# Mutating an antibody Fv against a clostridial DUF1292 protein

The target is a DUF1292 domain-containing protein from Clostridium, or possibly one domain of it. Its site combines strands rich in hydrophobic side chains with loops bearing many charged and polar ones.

Target sequence: MGDYKIIQIIPNTKEIYSEYISEENGDFTLPIVCFALVEYDDGSRKVIPMDIDVDGTVGPKGSDFIGITNYKIGKL

The binder is an antibody Fv, which starts as: VH: EVQLVQSGAEVKKPGESLRISCKGSGYDFELSNMEWVRQMPGKGLEWMGDILVLLLFTNYSPSFQGHVTISADKSISTAYLQWSSLKASDTAMYYCARPYYQPGTLGKYWGQGTLVTVSS VL: DIVMTQTPLSLPVTPGEPASISCKSSQSLYESYRGKNILTWYLQKPGQSPQLLIYWASRRASGVPDRFSGSGSGTDFTLKISRVEAEDVGVYYCQNTKGAHHTFGQGTKLEIK

A model of the two together, with the target as the first chain:
């Protein structure tokens, strides 16, 4: 299902968050748990953040992602 | 409030080295990517590469891989683009840009550009 | 790398008339986990740095007039200006921002005839 494959997980050692803005939930953040080194079909590579949602789901940034912050805004 | 301020114009000769800079302010520099874009005289925009400052992870366009070095110094909120040996074909305007929604997005904020002229 | 192809490369327009710019990618820009097409449009006015117009194929950036609209999906994208004004003169670029390498189209120069 992905447009890439994860080839390595890189630990996150900082207190940092993905920031999201949505009409339903307003401005909120999710904790970044790690980074993924990914590889696309053409062999190119990128590092992307992986956050954890309130339901415990770990994944790459969602559709309303706007950036990384060092502050927390509750979604809970 | 967010600003990207680039170093001044440069006039150089082929074979010389050069490092140009882009200083970011108004945001947490470490938590953002910085991208470099070339525009040759009368030509379009070319993506050169970027740096994920948090991890100092660089990615280069194949056209520039091995020709330029992208780096950053977190302590002074500054990204760099450098050449060890300039060519006449490096004559261009160079922009830094901060991606709007990292990762994977290209710049909402742009520097003012640095004109590099390389002539014999 | 994903090749981005813009047409036309030159677009003379009478003020007040609509304009349309096409951008085609060599591979799909749809990103399934986002549910978005990861395509960005810029305007570079004469003598200026580029400025963001549209991201995610159709979302206007802050401060961009609503006469600008983006549409399309997969490999075919369009930027439309419903009523061209003199301040819209410049070069328009599309850019792939889906993959690791963020390639630009060649640019479309919009001018007043």
């Amino acid at each position: 299902m992905g447009d890439y494959k994860i080839i390595q997980i890189i630990p996150n050692t900082k207190e940092i968050y993905s920031e999201y803005i949505s009409e339903e939930n307003g401005d909120f953040t999710l904790p970044i748990v790690c980074f993924a080194l990914v590889e696309y079909d053409d062999g190119s590579r990128k590092v992307i953040p992986m956050d954890i949602d309130v339901d415990g789901t770990v994944g790459p940034k969602g559709s309303d992602f706007i950036g990384i912050t060092n502050y927390k805004i509750g979604k809970l | 409030e967010v600003q990207l301020v680039q170093s001044g114009a440069e006039v150089k000769k082929p074979g010389e080295s050069l490092r140009i800079s882009c200083k970011g302010s108004g945001y947490d520099f470490e938590l953002s990517n910085m991208e470099w874009v070339r525009q040759m005289p009368g030509k379009g925009l070319e993506w050169m590469g970027d740096i994920l400052v948090l991890l100092l992870f660089t990615n280069y366009s194949p056209s520039f891989q091995g020709h330029v070095t992208i780096s950053a110094d977190k302590s002074i909120s500054t990204a760099y683009l450098q050449w060890s040996s300039l060519k006449a074909s490096d004559t261009a305007m160079y922009y830094c840009a901060r991606p709007y929604y990292q990762p994977g997005t290209l710049g909402k904020y742009w520097g003012q550009g640095t004109l590099v002229t390389v002539s014999s | 790398d994903i090749v981005m192809t813009q047409t036309p490369l030159s677009l003379p327009v009478t003020p007040g008339e609509p304009a349309s710019i096409s951008c085609k990618s060599s591979q799909s820009l749809y990103e399934s986990y986002r549910g978005k097409n990861i395509l960005t449009w810029y305007l570079q006015k004469p003598g200026q740095s580029p400025q963001l117009l549209i991201y995610w194929a159709s979302r206007r950036a802050s401060g961009v007039p609503d006469r600008f609209s983006g549409s399309g999906s997969g490999t075919d994208f369009t930027l439309k200006i419903s009523r061209v004004e003199a301040e819209d003169v410049g070069v328009y670029y599309c850019q792939n921002t889906k993959g690791a390498h963020h390639t630009f189209g060649q640019g479309t120069k919009l001018e007043i005839k």

Every structure here is generated by a model, and every effect on binding is computed from those structures rather than measured. Binder residues are labelled heavy or light and numbered sequentially along each chain, not by an antibody convention. Each step mutates the incumbent, the best design so far, and is compared with it.

## Heavy Leu54 to Asn

For this binder, heavy Leu54 to Asn is predicted to hinder binding. The leucine, in CDR-H2, rests against target Lys14 and Phe35, whereas the variant cannot be placed reliably. Asparagine is similar in size but polar, which suggests that this surface prefers a hydrocarbon partner. The leucine stays.

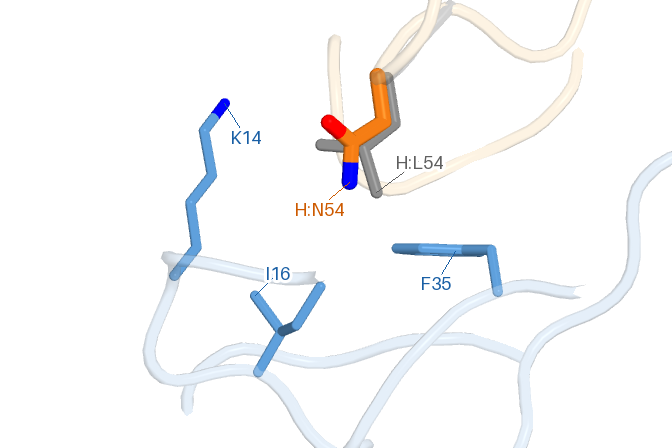
Heavy Leu54 to Asn, with the old side chain in gray, the new one in orange, and target Lys14, Ile16 and Phe35 in blue. Each close-up shows one of several predicted models, with close polar atoms joined by dashes; the text goes by what most predictions agree on, which may be fewer bonds.

## Heavy Leu55 to Ser

In the model, heavy Leu55 to Ser appears to compromise binding severely. This neighbouring CDR-H2 leucine also lies on target Phe35, and with serine no dependable binding mode emerges. A small hydroxyl side chain probably covers the aromatic ring poorly. The incumbent is unchanged.

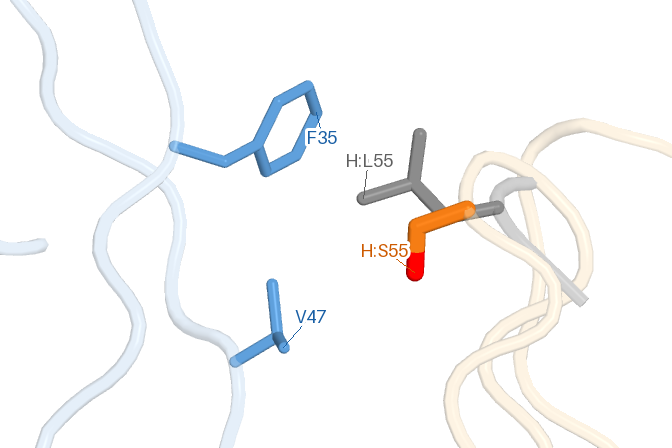
Heavy Leu55 to Ser, beside target Phe35 and Val47.

## Heavy Leu31 to Met and light Tyr33 to Ile

Against the incumbent, heavy Leu31 to Met with light Tyr33 to Ile gives far weaker predicted binding. Heavy Leu31, in CDR-H1, nestles among target Ile16, Ile68, Thr69 and Asn70, while light Tyr33, in CDR-L1, meets target Tyr4 and Pro60. Both replacements are hydrophobic, so shape may be at fault, but the variant's placement is uncertain and neither mutation can be singled out. Both are dropped.

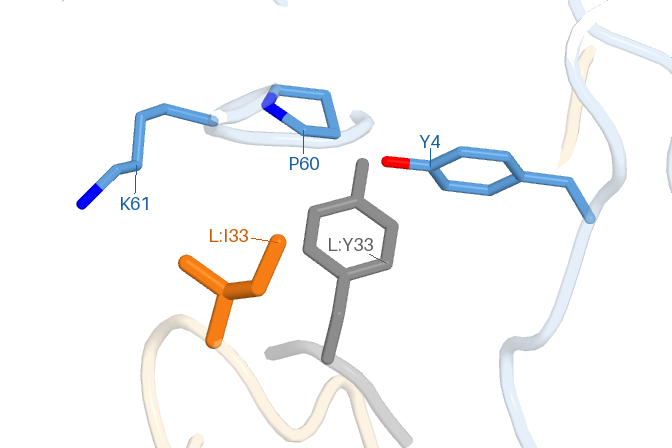
Light Tyr33 to Ile, with target Tyr4, Pro60 and Lys61.

## Heavy Leu55 to Ile

Heavy Leu55 to Ile is expected to hinder binding, though less than serine does. The model cannot settle on a complex, so the fate of the contact with target Phe35 is unknown. Isoleucine differs from leucine only in branching nearer the backbone, implying that geometry matters here alongside hydrophobicity. Leucine is retained.

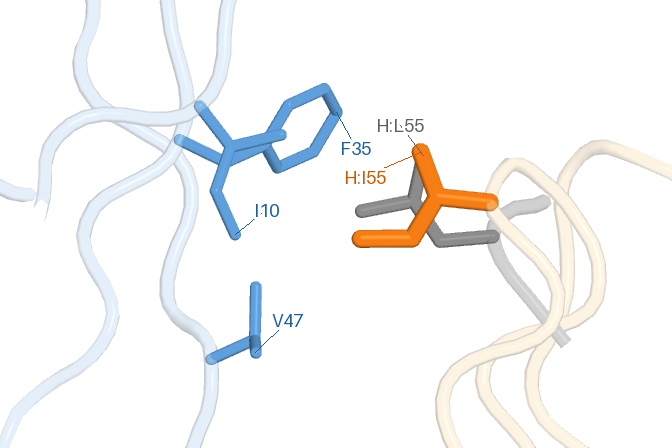
Heavy Leu55 to Ile, near target Ile10, Phe35 and Val47.

## Heavy Phe57 to Ile, light Tyr33 to Ala and light Ala100 to Pro

As computed, combining heavy Phe57 to Ile, light Tyr33 to Ala and light Ala100 to Pro appears to compromise binding greatly. In the incumbent, heavy Phe57 in CDR-H2 covers target Leu37 and Val47, light Tyr33 meets target Tyr4 and Pro60, and light Ala100 in CDR-L3 touches target Tyr40 and Ser44. Losing aromatic surface or constraining a loop with proline could each be costly, but there is no trustworthy structure to consult. The set is discarded.

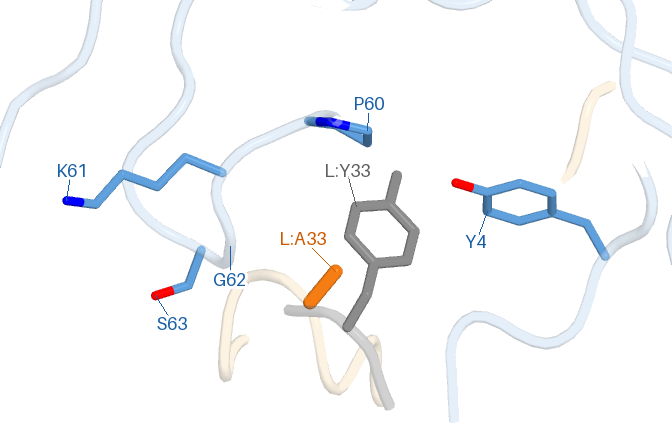
Light Tyr33 to Ala, with target Tyr4 and Pro60 through Ser63.

## Heavy Leu55 to Phe, light Lys36 to Arg and light Trp56 to Glu

Relative to the incumbent, heavy Leu55 to Phe, light Lys36 to Arg and light Trp56 to Glu are together predicted to be equivalent. The phenylalanine keeps target Phe35 and reaches target Ile10 and Val47. In CDR-L1, the arginine hydrogen-bonds to target Ser63, where lysine had no consistent partner. In CDR-L2, however, the glutamate replaces packing against target Asp64 with a like charge beside it. Gains and repulsion may cancel, and none of the mutations is kept.

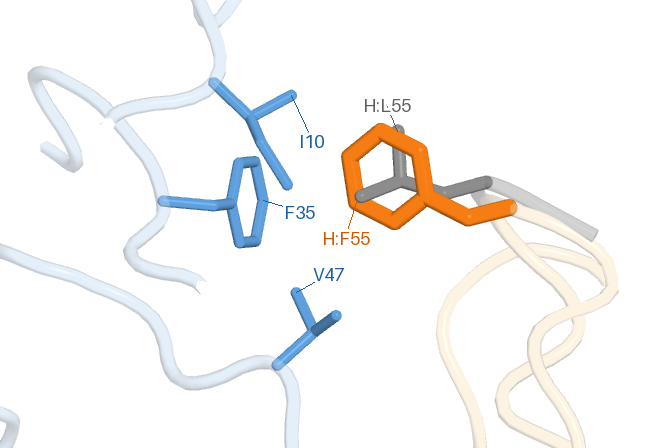
Heavy Leu55 to Phe, among target Ile10, Phe35 and Val47.

## Heavy Leu52 to Phe and light His102 to Tyr

For this binder, heavy Leu52 to Phe with light His102 to Tyr is predicted to help binding. In CDR-H2, the leucine touches only target Val47, whereas the larger ring spans target Phe35, Val47 and Ile68. In CDR-L3, the tyrosine turns a glancing contact with target Lys46 into a hydrogen bond. Elsewhere, heavy Leu106 gains target Ile66 and light Tyr33 loses target Pro60. Fuller hydrophobic coverage, the new bond or both could explain the gain. This variant becomes the incumbent.

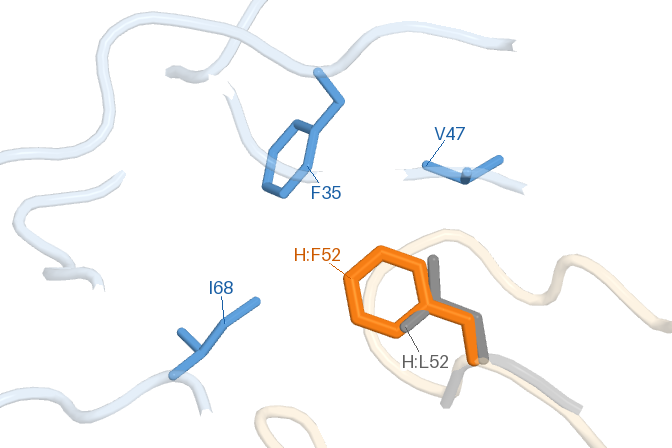
Heavy Leu52 to Phe, with target Phe35, Val47 and Ile68.

## Heavy Tyr101 to Ile

In the model, heavy Tyr101 to Ile appears to be neutral. The CDR-H3 tyrosine leans on target Ile66, which isoleucine only grazes. Meanwhile, light Tyr33 regains target Pro60 and light Arg59 forms a salt bridge with target Asp64. Either the lost packing matters little or these contacts compensate. The tyrosine remains.

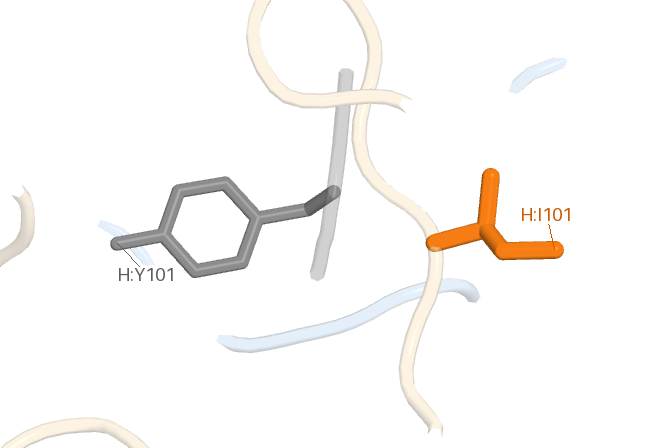
Heavy Tyr101 to Ile, with the old binder superimposed on the new pose and no target residue near enough to draw.

## Light Tyr33 to Asp

Compared with the incumbent, light Tyr33 to Asp gives stronger predicted binding. The tyrosine by now only brushes target Lys61, Gly62 and Ser63. Aspartate hydrogen-bonds to target Tyr4 and sits against both that residue and target Pro60, while light Glu31 gains a salt bridge to target Lys61. A short, acidic hydrogen-bond acceptor seems to suit this lysine-bearing loop, offering chemistry that the earlier isoleucine and alanine lack. The mutation is carried forward.

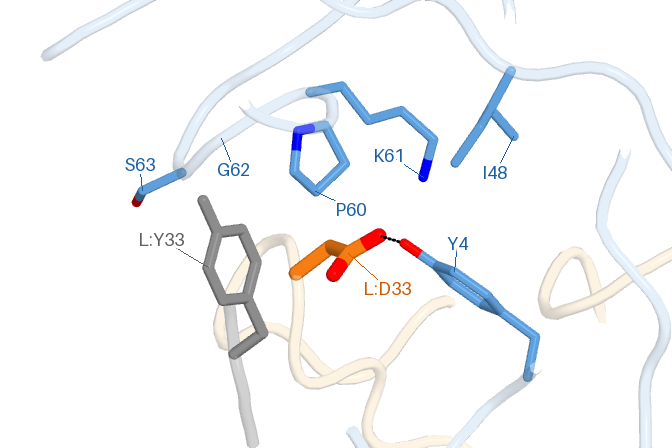
Light Tyr33 to Asp, with target Tyr4, Ile48 and Pro60 through Ser63.

## Heavy Glu30 to Asp, light Arg34 to Gln and light Ala100 to Thr

Together, heavy Glu30 to Asp, light Arg34 to Gln and light Ala100 to Thr are computed to be binding-neutral. The shorter acid in CDR-H1 loses the salt bridge to target Lys14. Glutamine removes a positive charge near target Lys61 while preserving hydrogen bonds to target Ser63 and Phe65. Threonine keeps alanine's contact with target Tyr40, extends along target Ser44 to Lys46, and hydrogen-bonds to that serine. Heavy Gly104 and Leu106 also lose contacts, so the changes plausibly balance. The incumbent stands.

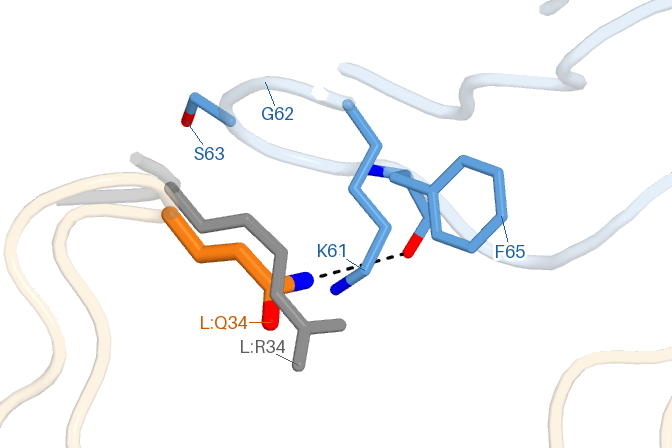
Light Arg34 to Gln, beside target Lys61, Gly62, Ser63 and Phe65.

## Heavy Leu31 to Lys

As modelled, heavy Leu31 to Lys appears to compromise binding badly. Leucine fits against target Ile16 and Ile68 through Asn70, but the lysine variant finds no convincing placement. The likely cost is burying a charge beside two isoleucines. The mutation is rejected.

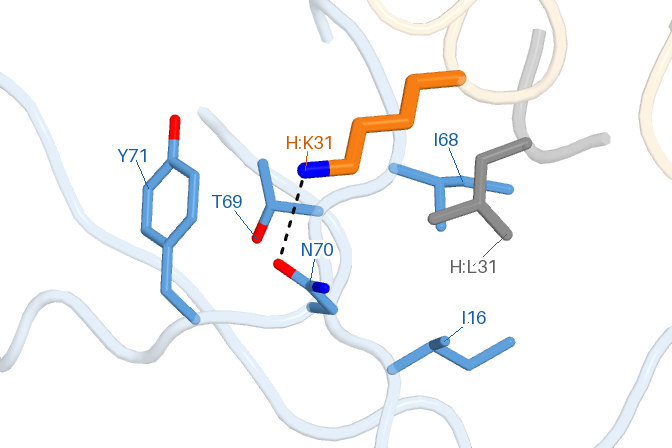
Heavy Leu31 to Lys, with target Ile16 and Ile68 through Tyr71.

## Heavy Phe57 to Glu, heavy Gly104 to Leu and light Gly99 to Asn

Against the incumbent, heavy Phe57 to Glu, heavy Gly104 to Leu and light Gly99 to Asn yield weaker predicted binding. The phenylalanine lies across target Leu37, Arg45, Lys46 and Val47, of which glutamate retains only the valine. Heavy position 104 loses its backbone hydrogen bond to target Asp27, and light position 99 trades its backbone bond to target Lys46 for packing against target Tyr40. Heavy Asn59 and light Arg34 also lose bonds to the target backbone. Any of these losses could contribute, and the mutations are set aside.

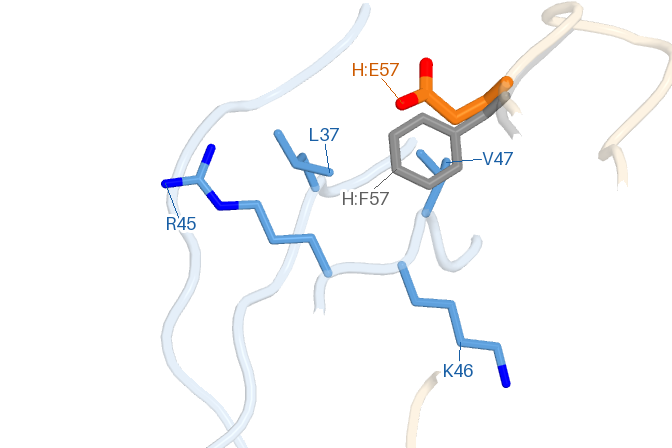
Heavy Phe57 to Glu, with target Leu37, Arg45, Lys46 and Val47.

## Heavy Leu31 to Arg

For this binder, heavy Leu31 to Arg is predicted to hinder binding greatly. As with lysine, the complex is too uncertain to describe. The two results suggest that the niche formed by target Ile16 and Ile68 through Asn70 accommodates long, positive side chains poorly. Leucine again stays.

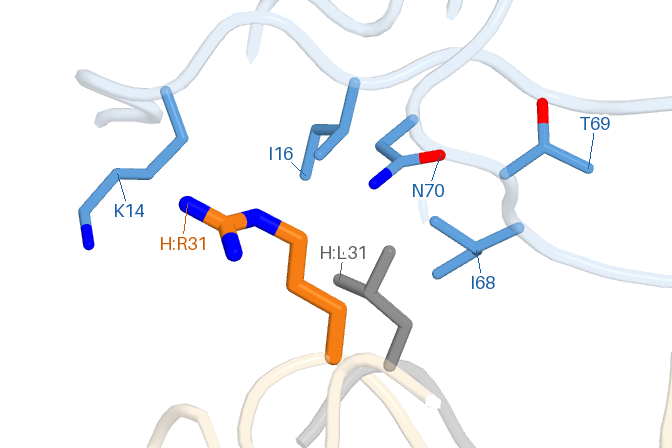
Heavy Leu31 to Arg, near target Lys14, Ile16 and Ile68 through Asn70.

## Heavy Gly104 to Leu, heavy Leu106 to Met and light Tyr55 to Ile

In the model, heavy Gly104 to Leu, heavy Leu106 to Met and light Tyr55 to Ile appear jointly neutral. The backbone bond to target Asp27 disappears again, and heavy position 106 shifts from target Ile66 to Ile21. Light position 55, in the framework, gives up a faint contact with target Ile21, whose backbone now bonds to light Arg59. Heavy Tyr101 also leaves target Ile66. CDR-H3 thus seems able to rearrange at little net cost, but the incumbent is retained.

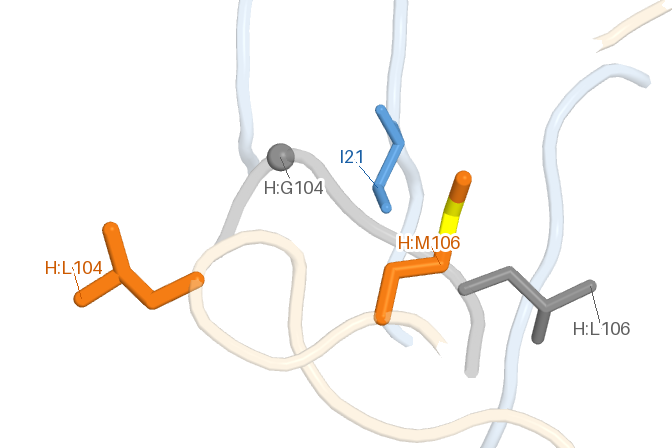
Heavy Gly104 to Leu and Leu106 to Met near target Ile21, with the old binder superimposed on the new pose.

## Heavy Leu54 to Lys and heavy Asn59 to Gly

Relative to the incumbent, heavy Leu54 to Lys with heavy Asn59 to Gly is expected to bind far more weakly. The leucine contacts target Lys14 and Phe35, and the asparagine bonds to the backbone of target Arg45. Lysine might repel target Lys14, while glycine removes the bonding side chain and may loosen CDR-H2. With paired mutations and no reliable complex, the cause remains open. Neither is adopted.

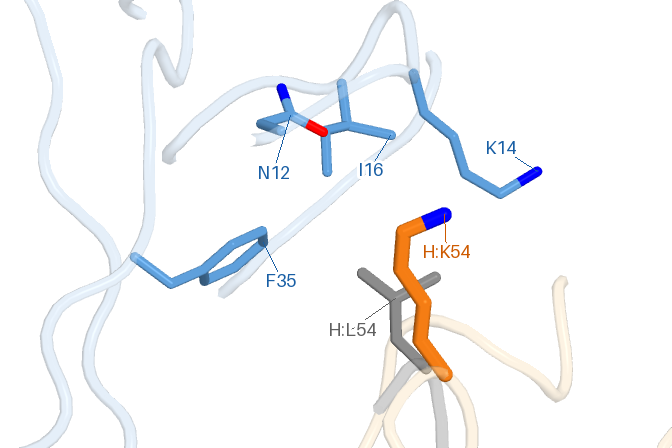
Heavy Leu54 to Lys, with the variant superimposed on the earlier design's pose beside target Asn12, Lys14, Ile16 and Phe35.

## Heavy Thr105 to Ser, heavy Gly107 to Lys and light His101 to Arg

Together, heavy Thr105 to Ser, heavy Gly107 to Lys and light His101 to Arg are predicted to help binding. In CDR-L3, arginine keeps histidine's contact with target Ser44 and adds a salt bridge to target Asp42. In CDR-H3, threonine only skims target Ile21 and Ile66, and neither new residue engages the target consistently. Elsewhere, light Asp33 pairs with target Lys61 and light Trp56 meets target Phe65, although heavy Gly104 loses its bond to target Asp27. The arginine's charge pairing is a plausible cause, but indirect effects of the heavy mutations cannot be excluded. All three are kept.

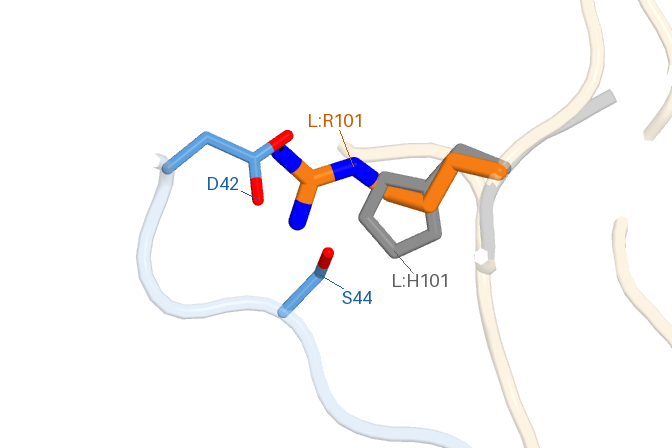
Light His101 to Arg, with target Asp42 and Ser44.

## The resulting design and what the predictions favor

The best design carries heavy Leu52 to Phe, Thr105 to Ser and Gly107 to Lys, with light Tyr33 to Asp, His101 to Arg and His102 to Tyr. It is predicted to bind far better than the start, through a confidently modelled interface.

Final sequence: VH: EVQLVQSGAEVKKPGESLRISCKGSGYDFELSNMEWVRQMPGKGLEWMGDIFVLLLFTNYSPSFQGHVTISADKSISTAYLQWSSLKASDTAMYYCARPYYQPGSLKKYWGQGTLVTVSS VL: DIVMTQTPLSLPVTPGEPASISCKSSQSLYESDRGKNILTWYLQKPGQSPQLLIYWASRRASGVPDRFSGSGSGTDFTLKISRVEAEDVGVYYCQNTKGARYTFGQGTKLEIK

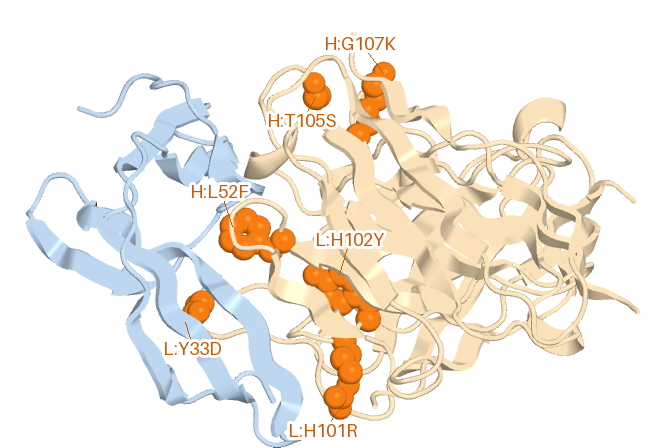
The whole final complex, with the target in pale blue, the binder in pale orange and side chains that differ from the start as orange spheres.

The predictions favor hydrophobic heavy-chain residues over target Ile16, Phe35, Val47 and Ile68. Single mutations support leucine at heavy positions 31, 54 and 55, although phenylalanine at 55 is tolerated in one combination. Phenylalanine at heavy positions 52 and 57 gives broad coverage, with support only from combined mutations.

Around this core, they favor light-chain residues that complement the target's polar groups. The clearest case is aspartate at light 33, facing target Tyr4 and Lys61. Arginine at light 101 for target Asp42 and tyrosine at light 102 for target Lys46 each belong to an improving combination. CDR-H3 appears comparatively permissive.

The changes to avoid, on these predictions, are a positive charge at heavy 31, a polar residue at heavy 54, and a small polar or beta-branched residue at heavy 55. The modelled target favors a binder that keeps its hydrophobic patch closely covered and places charges at the rim, where they have partners.